Target: a bacterial HIT family hydrolase.

Target sequence: MKTMFAPWRMKFIAGKKAKGCVFCKALKSAHDKKNFVLCRIKTAFAILNLYPYANGHLMIVPKKHTNKIETLSASELCELMQLVQLSVKALGKIYKPQGYNIGMNIGKCGGAGIADHLHIHVVPRWLGDTNFASSICETKVIPESLSTTYKKLKKYYLTQAVTHV

Starting minibinder sequence: GEITLKELYEELKEEIKELGINIPPQQADIAFLKAAYEDAKKLKPGDKVDLKTAKKIRESFIKYAKGMSAYNKLINN

Predicted starting complex, target first:
């Protein structure tokens, strides 16, 4: 899609209104569309990153609020990876990326007041996506609104047999 | 005057460093492309904008960069 109009309004106001854990707030809320929650299963959920590194950048989050990966049970770890797998399938169908960066940033990586809630980033990638001067794929480079990203991906999640929630 | 998007972006990258706004290159690219498209409907590095439009792009870019920086600190993005 080449169109980029008014991207999502920043629902998060820079630092001044952020309180508590963003992920726990999203999990506690009944407003999945507003919060860009794509999917919930027994012990995990999928949610869009509000300031993506690439269109489709999303996160897989355990419902448990912990910063220690070693406290997650085998079944909790399995469910996280099941959602990673589903998300790679969804991103593959919708965006056809050339690859993925999948990983976690654990601990305080230079920020004060960081919510200590583990999450797995899933970032679709294209060759040359790190330098606007070298981009030749305008439709892949133009930032998509979060509403549009959510609408595309949510339909895919809804058509898959996610039986746990 | 006029300035190319490439020249403007290089200036803006230095400006956010001076303002203490630290974001990954991928986010900076997205913020700039968003601002350039919204304010000028232009995306190519060699595209030129007048100084009035460049100021609009600057304002949008800095706004996005500040939001990105704050969010990154909040969630360890």
């Amino acid at each position: 899609m080449k169109t980029m109009f008014a991207p999502w309004r920043m629902k998060f106001i820079a630092g001044k209104k952020a309180k508590g854990c963003v992920f726990c707030k999203a999990l506690k809320s009944a407003h999945d569309k507003k919060n860009f929650v794509l999917c919930r299963i027994k012990t995990a959920f999928a949610i869009l990153n509000l300031y993506p590194y690439a269109n489709g950048h999303l996160m897989i989050v355990p419902k448990k609020h912990t910063n220690k990966i070693e406290t997650l049970s085998a079944s909790e770890l399995c469910e996280l990876m099941q959602l990673v797998q589903l998300s790679v399938k969804a991103l593959g169908k919708i965006y056809k990326p050339q690859g993925y960066n999948i990983g976690m940033n654990i601990g305080k990586c230079g920020g004060a007041g960081i919510a200590d809630h583990l999450h797995i980033h899933v970032v679709p990638r294209w060759l040359g996506d790190t330098n606007f001067a070298s981009s030749i794929c305008e439709t892949k480079v133009i930032p998509e609104s979060l509403s549009t990203t959510y609408k595309k991906l949510k339909k895919y999640y809804l058509t898959q047999a996610v039986t746990h929630v | 005057g006029e300035i190319t998007l490439k020249e403007l972006y290089e200036e803006l990258k230095e400006e956010i460093k001076e303002l203490g706004i630290n974001i990954p290159p991928q986010q900076a690219d997205i913020a700039f492309l968003k601002a350039a498209y919204e304010d000028a409907k232009k995306l190519k590095p060699g595209d030129k904008v007048d100084l009035k439009t460049a100021k609009k792009i600057r304002e949008s870019f800095i706004k996005y960069a500040k939001g990105m920086s704050a969010y990154n600190k909040l969630i360890n993005n």

All structures and binding outcomes below are computational predictions, and none has been measured.

## Step 1: Lys34 to Arg

Next to the starting design, the Lys34 to Arg variant is predicted to bind about equally well. In binder helix 2, lysine only grazes target Pro143, whereas arginine rests against it and hydrogen-bonds to the backbone of target Glu144. Binder Leu74 meanwhile loses contact with target Val22, which may offset the gain. The starting design remains the running best.

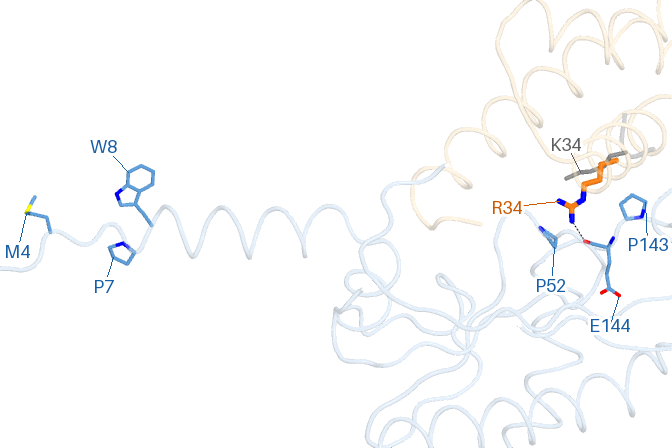
Lys34 to Arg, with the old side chain gray, the new one orange and target residues, including Pro143 and Glu144, blue. Throughout, dashed lines are the polar contacts of just the one model drawn; the text follows the consensus of the predictions, so the two can differ.

## Step 2: Lys41 to Arg

Mutating binder Lys41 to Arg should make little difference to predicted binding. Neither side chain engages the target steadily from this loop. The pose shifts and binder Leu43 leaves target Ile142, at no evident cost. Lys41 stays.

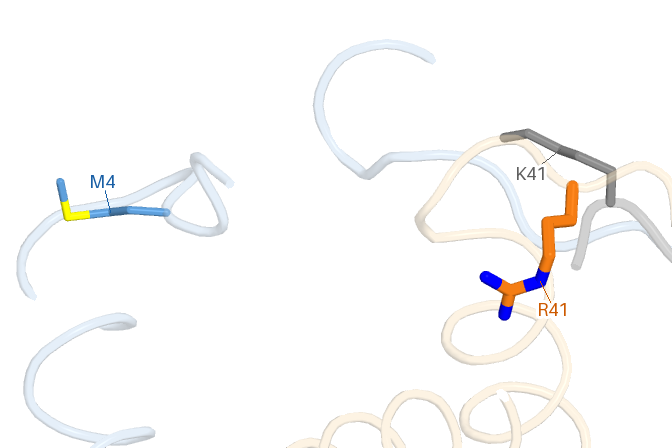
Lys41 to Arg, shown with target Met4.

## Step 3: Asp29 to Leu

Predicted binding after Asp29 to Leu is reduced. The aspartate, in binder helix 2, lies against target Phe132 and hydrogen-bonds to its backbone. Leucine's side chain cannot form that bond, a plausible cause, although the variant cannot be placed reliably enough to examine its contacts. The mutation is discarded.

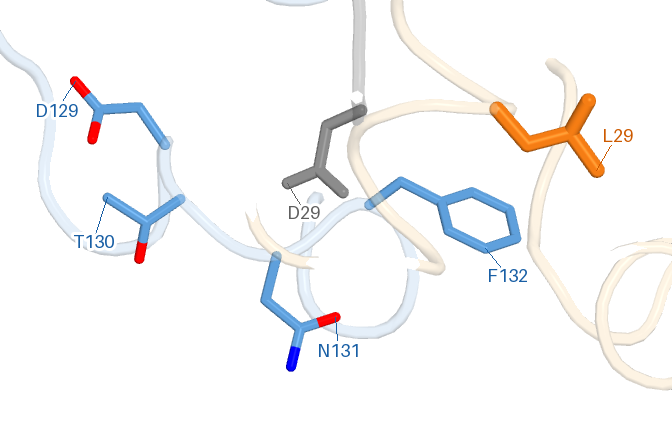
Asp29 to Leu, with the variant overlaid on the earlier pose beside target Asp129, Thr130, Asn131 and Phe132.

## Step 4: Leu33 to Ala

Next to the running best, the Leu33 to Ala variant is modelled to bind about as well. Leucine in binder helix 2 touches target Phe132 and Pro143; alanine keeps Pro143 and exchanges Phe132 for target Ile136. A small nonpolar residue seems sufficient here, but Leu33 is retained.

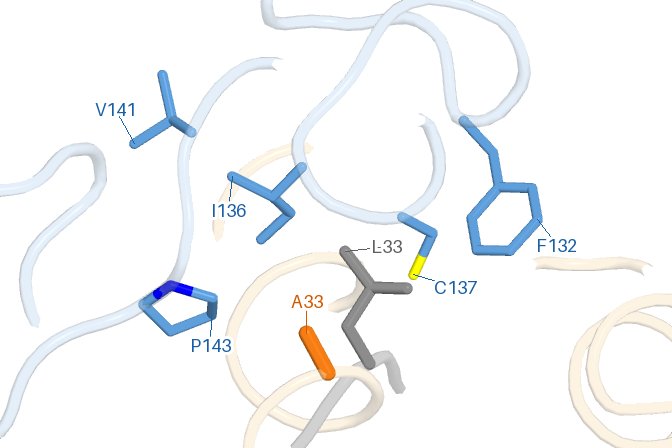
Leu33 to Ala among target Phe132, Ile136 and Pro143.

## Step 5: Leu43 to Phe

Adding Leu43 to Phe to the binder is expected to leave binding much the same. The loop leucine contacts target Ile142, while phenylalanine, in a shifted pose, finds no stable partner. As in step 2, this contact appears dispensable. The mutation is not kept.

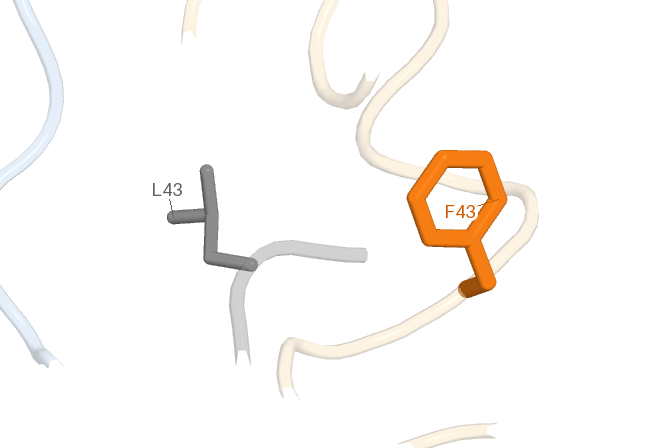
Leu43 to Phe, with the old binder overlaid on the new pose and no target residue near enough to draw.

## Step 6: Lys73 to Gln

Computed binding after Lys73 to Gln is essentially unchanged. Lysine in binder helix 3 merely brushes target Ile114, and glutamine makes no lasting contact, so the charge probably matters little. The running best stands.

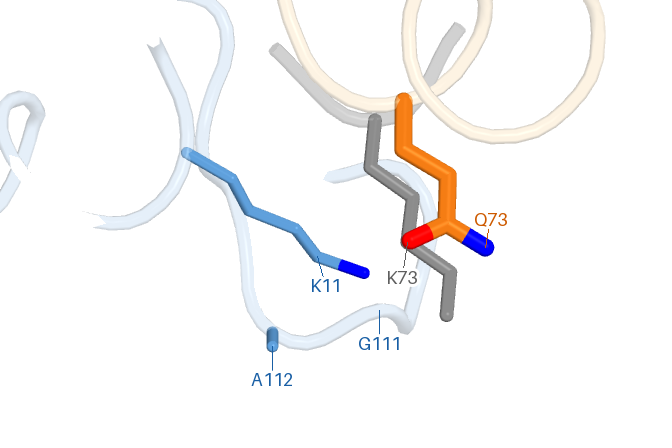
Lys73 to Gln, shown with target Lys11, Gly111 and Ala112.

## Step 7: Tyr64 to Trp

The Tyr64 to Trp variant roughly matches the running best in predicted binding. Tyrosine in binder helix 3 has no consistent partner, while the larger indole reaches target Tyr51. However, the pose moves, and hydrogen bonds from binder Asn76 to target Asn105 and from binder Asn77 to target Asn49 disappear. Gain and loss may cancel, and Tyr64 stays.

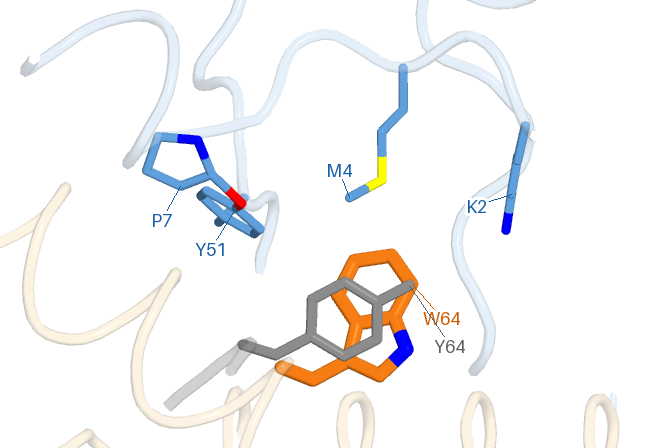
Tyr64 to Trp, shown with target Met4, Pro7 and Tyr51.

## Step 8: Ala70 to Glu

Mutating binder Ala70 to Glu should leave modelled binding about where it is. Neither residue holds a target contact from this helix 3 position, so the added carboxylate apparently has nothing to pair with. Alanine is retained.

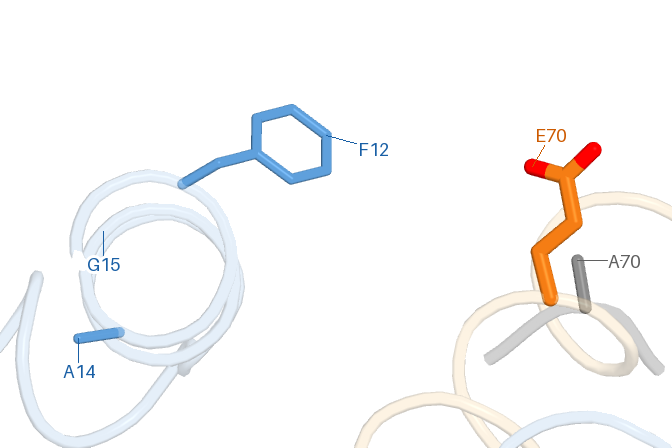
Ala70 to Glu, shown with target Phe12, Ala14 and Gly15.

## Step 9: Tyr71 to Leu

Binding after Tyr71 to Leu is predicted to be reduced. Tyrosine in binder helix 3 nestles against target Asn49, Leu50 and Tyr51 and hydrogen-bonds to the Leu50 backbone. Leucine lacks both the ring and the hydroxyl, and either loss could matter; the variant's placement is too uncertain to say more. Tyr71 stays.

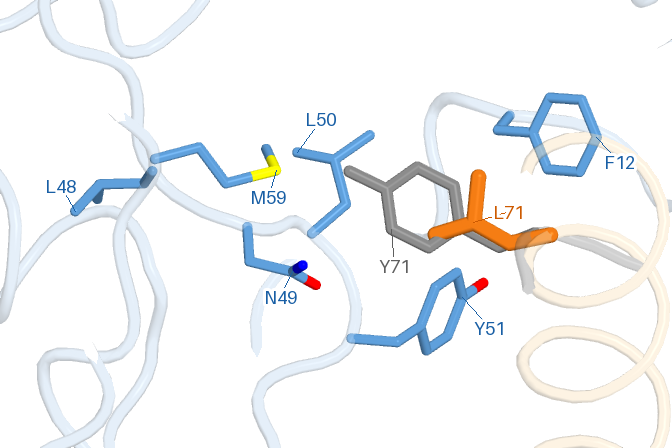
Tyr71 to Leu, with the variant overlaid on the earlier pose beside target Asn49, Leu50 and Tyr51.

## Step 10: Gly67 to Glu

Next to the running best, the Gly67 to Glu variant is predicted to bind better. Glycine in binder helix 3 scarcely reaches target Tyr51. Glutamate lies against that tyrosine, hydrogen-bonds to it and forms a salt bridge with target Arg9. Unlike the glutamate in step 8, it finds complementary partners, which likely explains the gain; replacing glycine may also steady the helix. Glu67 is carried forward.

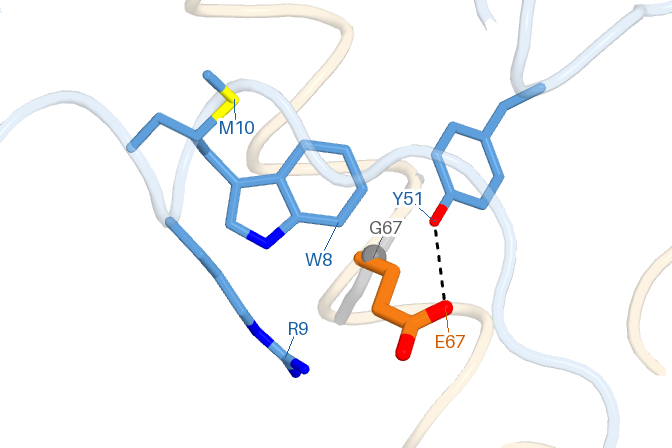
Gly67 to Glu beside target Trp8, Arg9 and Tyr51.

## Step 11: Ile30 to Tyr

Adding Ile30 to Tyr to the binder is expected to tighten binding. Isoleucine in helix 2 contacts target Tyr53 and Pro143. Tyrosine keeps both, extends to target Pro52 and Ala54, and hydrogen-bonds to target Asn55, suggesting that this patch suits a broad ring with a polar tip.

The pose also shifts, which may contribute. Binder Leu5 meets target Phe132, and binder Asn77 gains hydrogen bonds to target Tyr53 and His121. Conversely, binder Ile75 leaves target Met59, and binder Asn76 loses its hydrogen bonds to target Asn105. Tyr30 joins Glu67 in the running best.

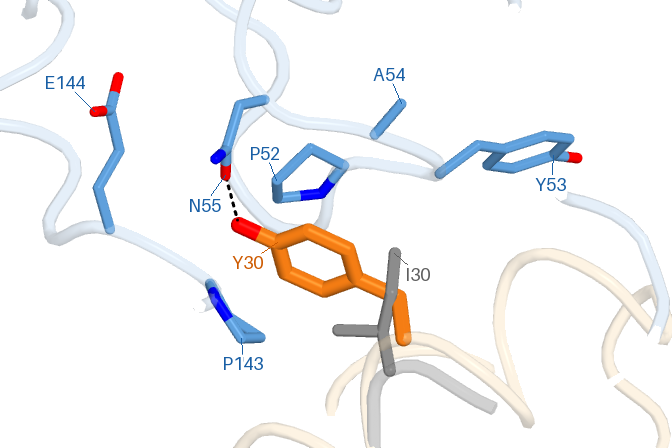
Ile30 to Tyr among target Pro52, Tyr53, Ala54, Asn55 and Pro143.

## Step 12: Gln26 to Asn

Modelled binding after Gln26 to Asn is reduced. Glutamine in binder helix 2 sits against target Tyr53 and Arg125; the shorter asparagine keeps Tyr53 but touches target Thr130 instead of Arg125. The binder repositions, and its Asn77 loses a hydrogen bond to target Tyr53. Since both side chains are amides, reach is probably what matters. Gln26 stays.

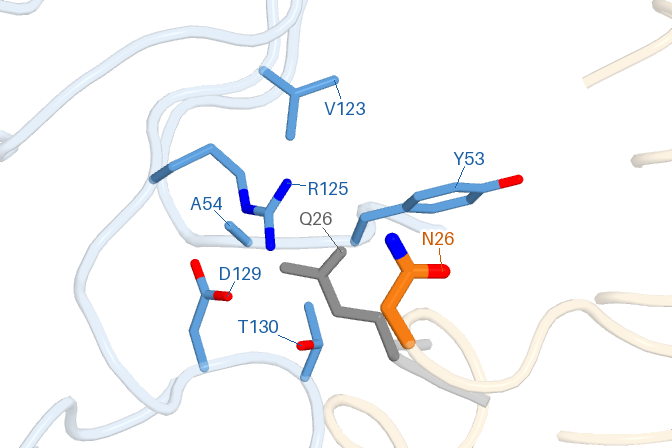
Gln26 to Asn among target Tyr53, Arg125 and Thr130.

## Step 13: Leu33 to Ile

Compared with the running best, the Leu33 to Ile variant is computed to bind about equally well. Both isomers contact target Phe132 and Pro143 from binder helix 2, consistent with the tolerance seen in step 4. A salt bridge appears between binder Asp39 and target Lys2 without evident benefit. The mutation is not adopted.

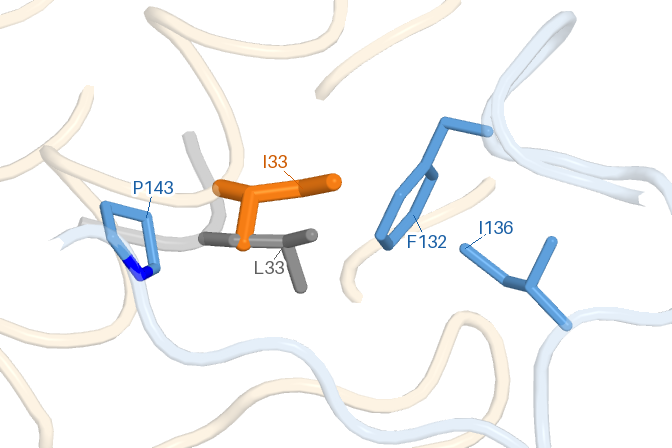
Leu33 to Ile among target Phe132, Ile136 and Pro143.

## Step 14: Asn77 to Gln

Mutating binder Asn77 to Gln should make little difference to predicted binding. The C-terminal asparagine hydrogen-bonds to target Tyr53 and His121, whereas glutamine only skims target Asn105. The contacts do not explain why this loss is tolerated. Asn77 is retained.

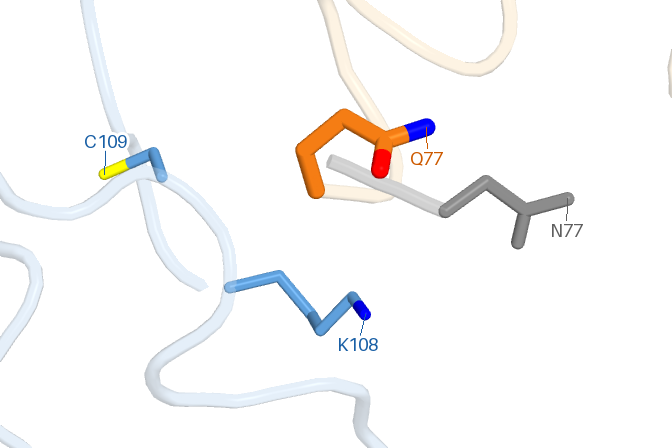
Asn77 to Gln, with the old binder overlaid on the new pose and target Lys108 and Cys109 drawn.

## Step 15: Asp29 to Asn

Predicted binding after Asp29 to Asn is improved. In the running best, this helix 2 aspartate touches target Asn131 and hydrogen-bonds to the target backbone at Asn131 and Phe132. Asparagine bonds to the backbone at Asp129 and Phe132, and rests against both and target Thr130. Its amide can donate as well as accept hydrogen bonds and carries no charge beside the acidic Asp129, which may suit this target loop.

Nearby, binder Pro25 meets target Thr130, and binder Gln26 gains contact with target Asp129 and a hydrogen bond to the backbone of target Pro124. Binder Asn77 loses its side-chain bonds to target Tyr53 and His121. Asn29 is carried forward.

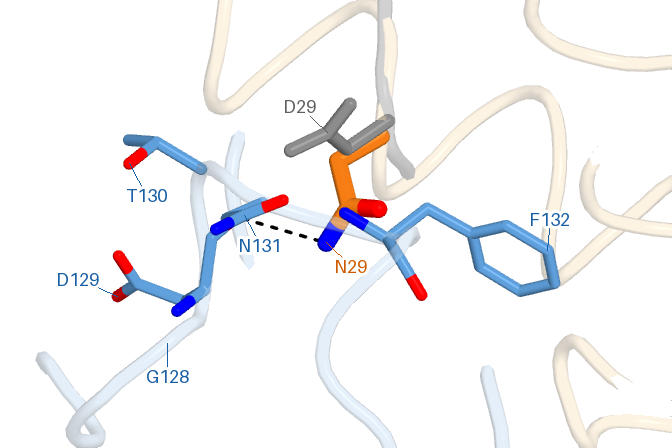
Asp29 to Asn beside target Asp129, Thr130, Asn131 and Phe132.

## Final design

The best design combines Gly67 to Glu, Ile30 to Tyr and Asp29 to Asn, and is predicted to bind far better than the starting design, with a confidently modelled interface.

Final sequence: GEITLKELYEELKEEIKELGINIPPQQANYAFLKAAYEDAKKLKPGDKVDLKTAKKIRESFIKYAKEMSAYNKLINN

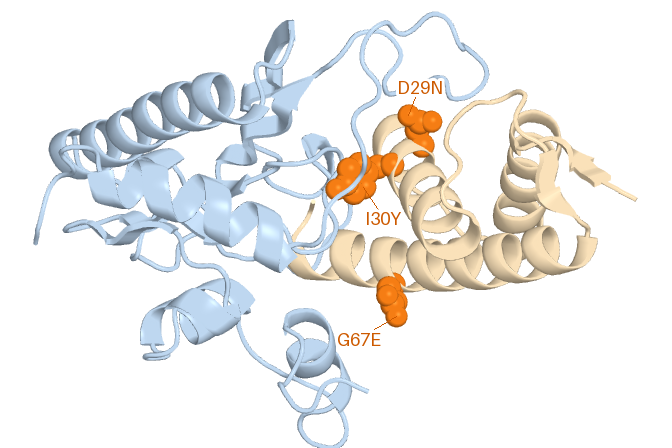
The final complex, with the target pale blue, the binder pale orange and side chains that differ from the start as orange spheres.

## What the predictions favor

Binder helix 2 carries much of the interface. The predictions favor a long amide at position 26, a neutral amide at 29 to hydrogen-bond with the backbone of the target's Asp129 to Phe132 loop, and a polar-tipped aromatic at 30 against target Pro52 to Asn55. Binder position 33 accepts nonpolar side chains of differing size. In helix 3, they favor glutamate at 67, engaging target Tyr51 near Trp8 and Arg9, and tyrosine at 71, against target Leu50 and Tyr51.

They argue against leucine at binder positions 29 and 71 and against shortening Gln26. The substitutions tried at binder positions 41, 70 and 73, which find no target partner, offer no predicted gain, and neither do new contacts at 34 and 64 that come with losses elsewhere.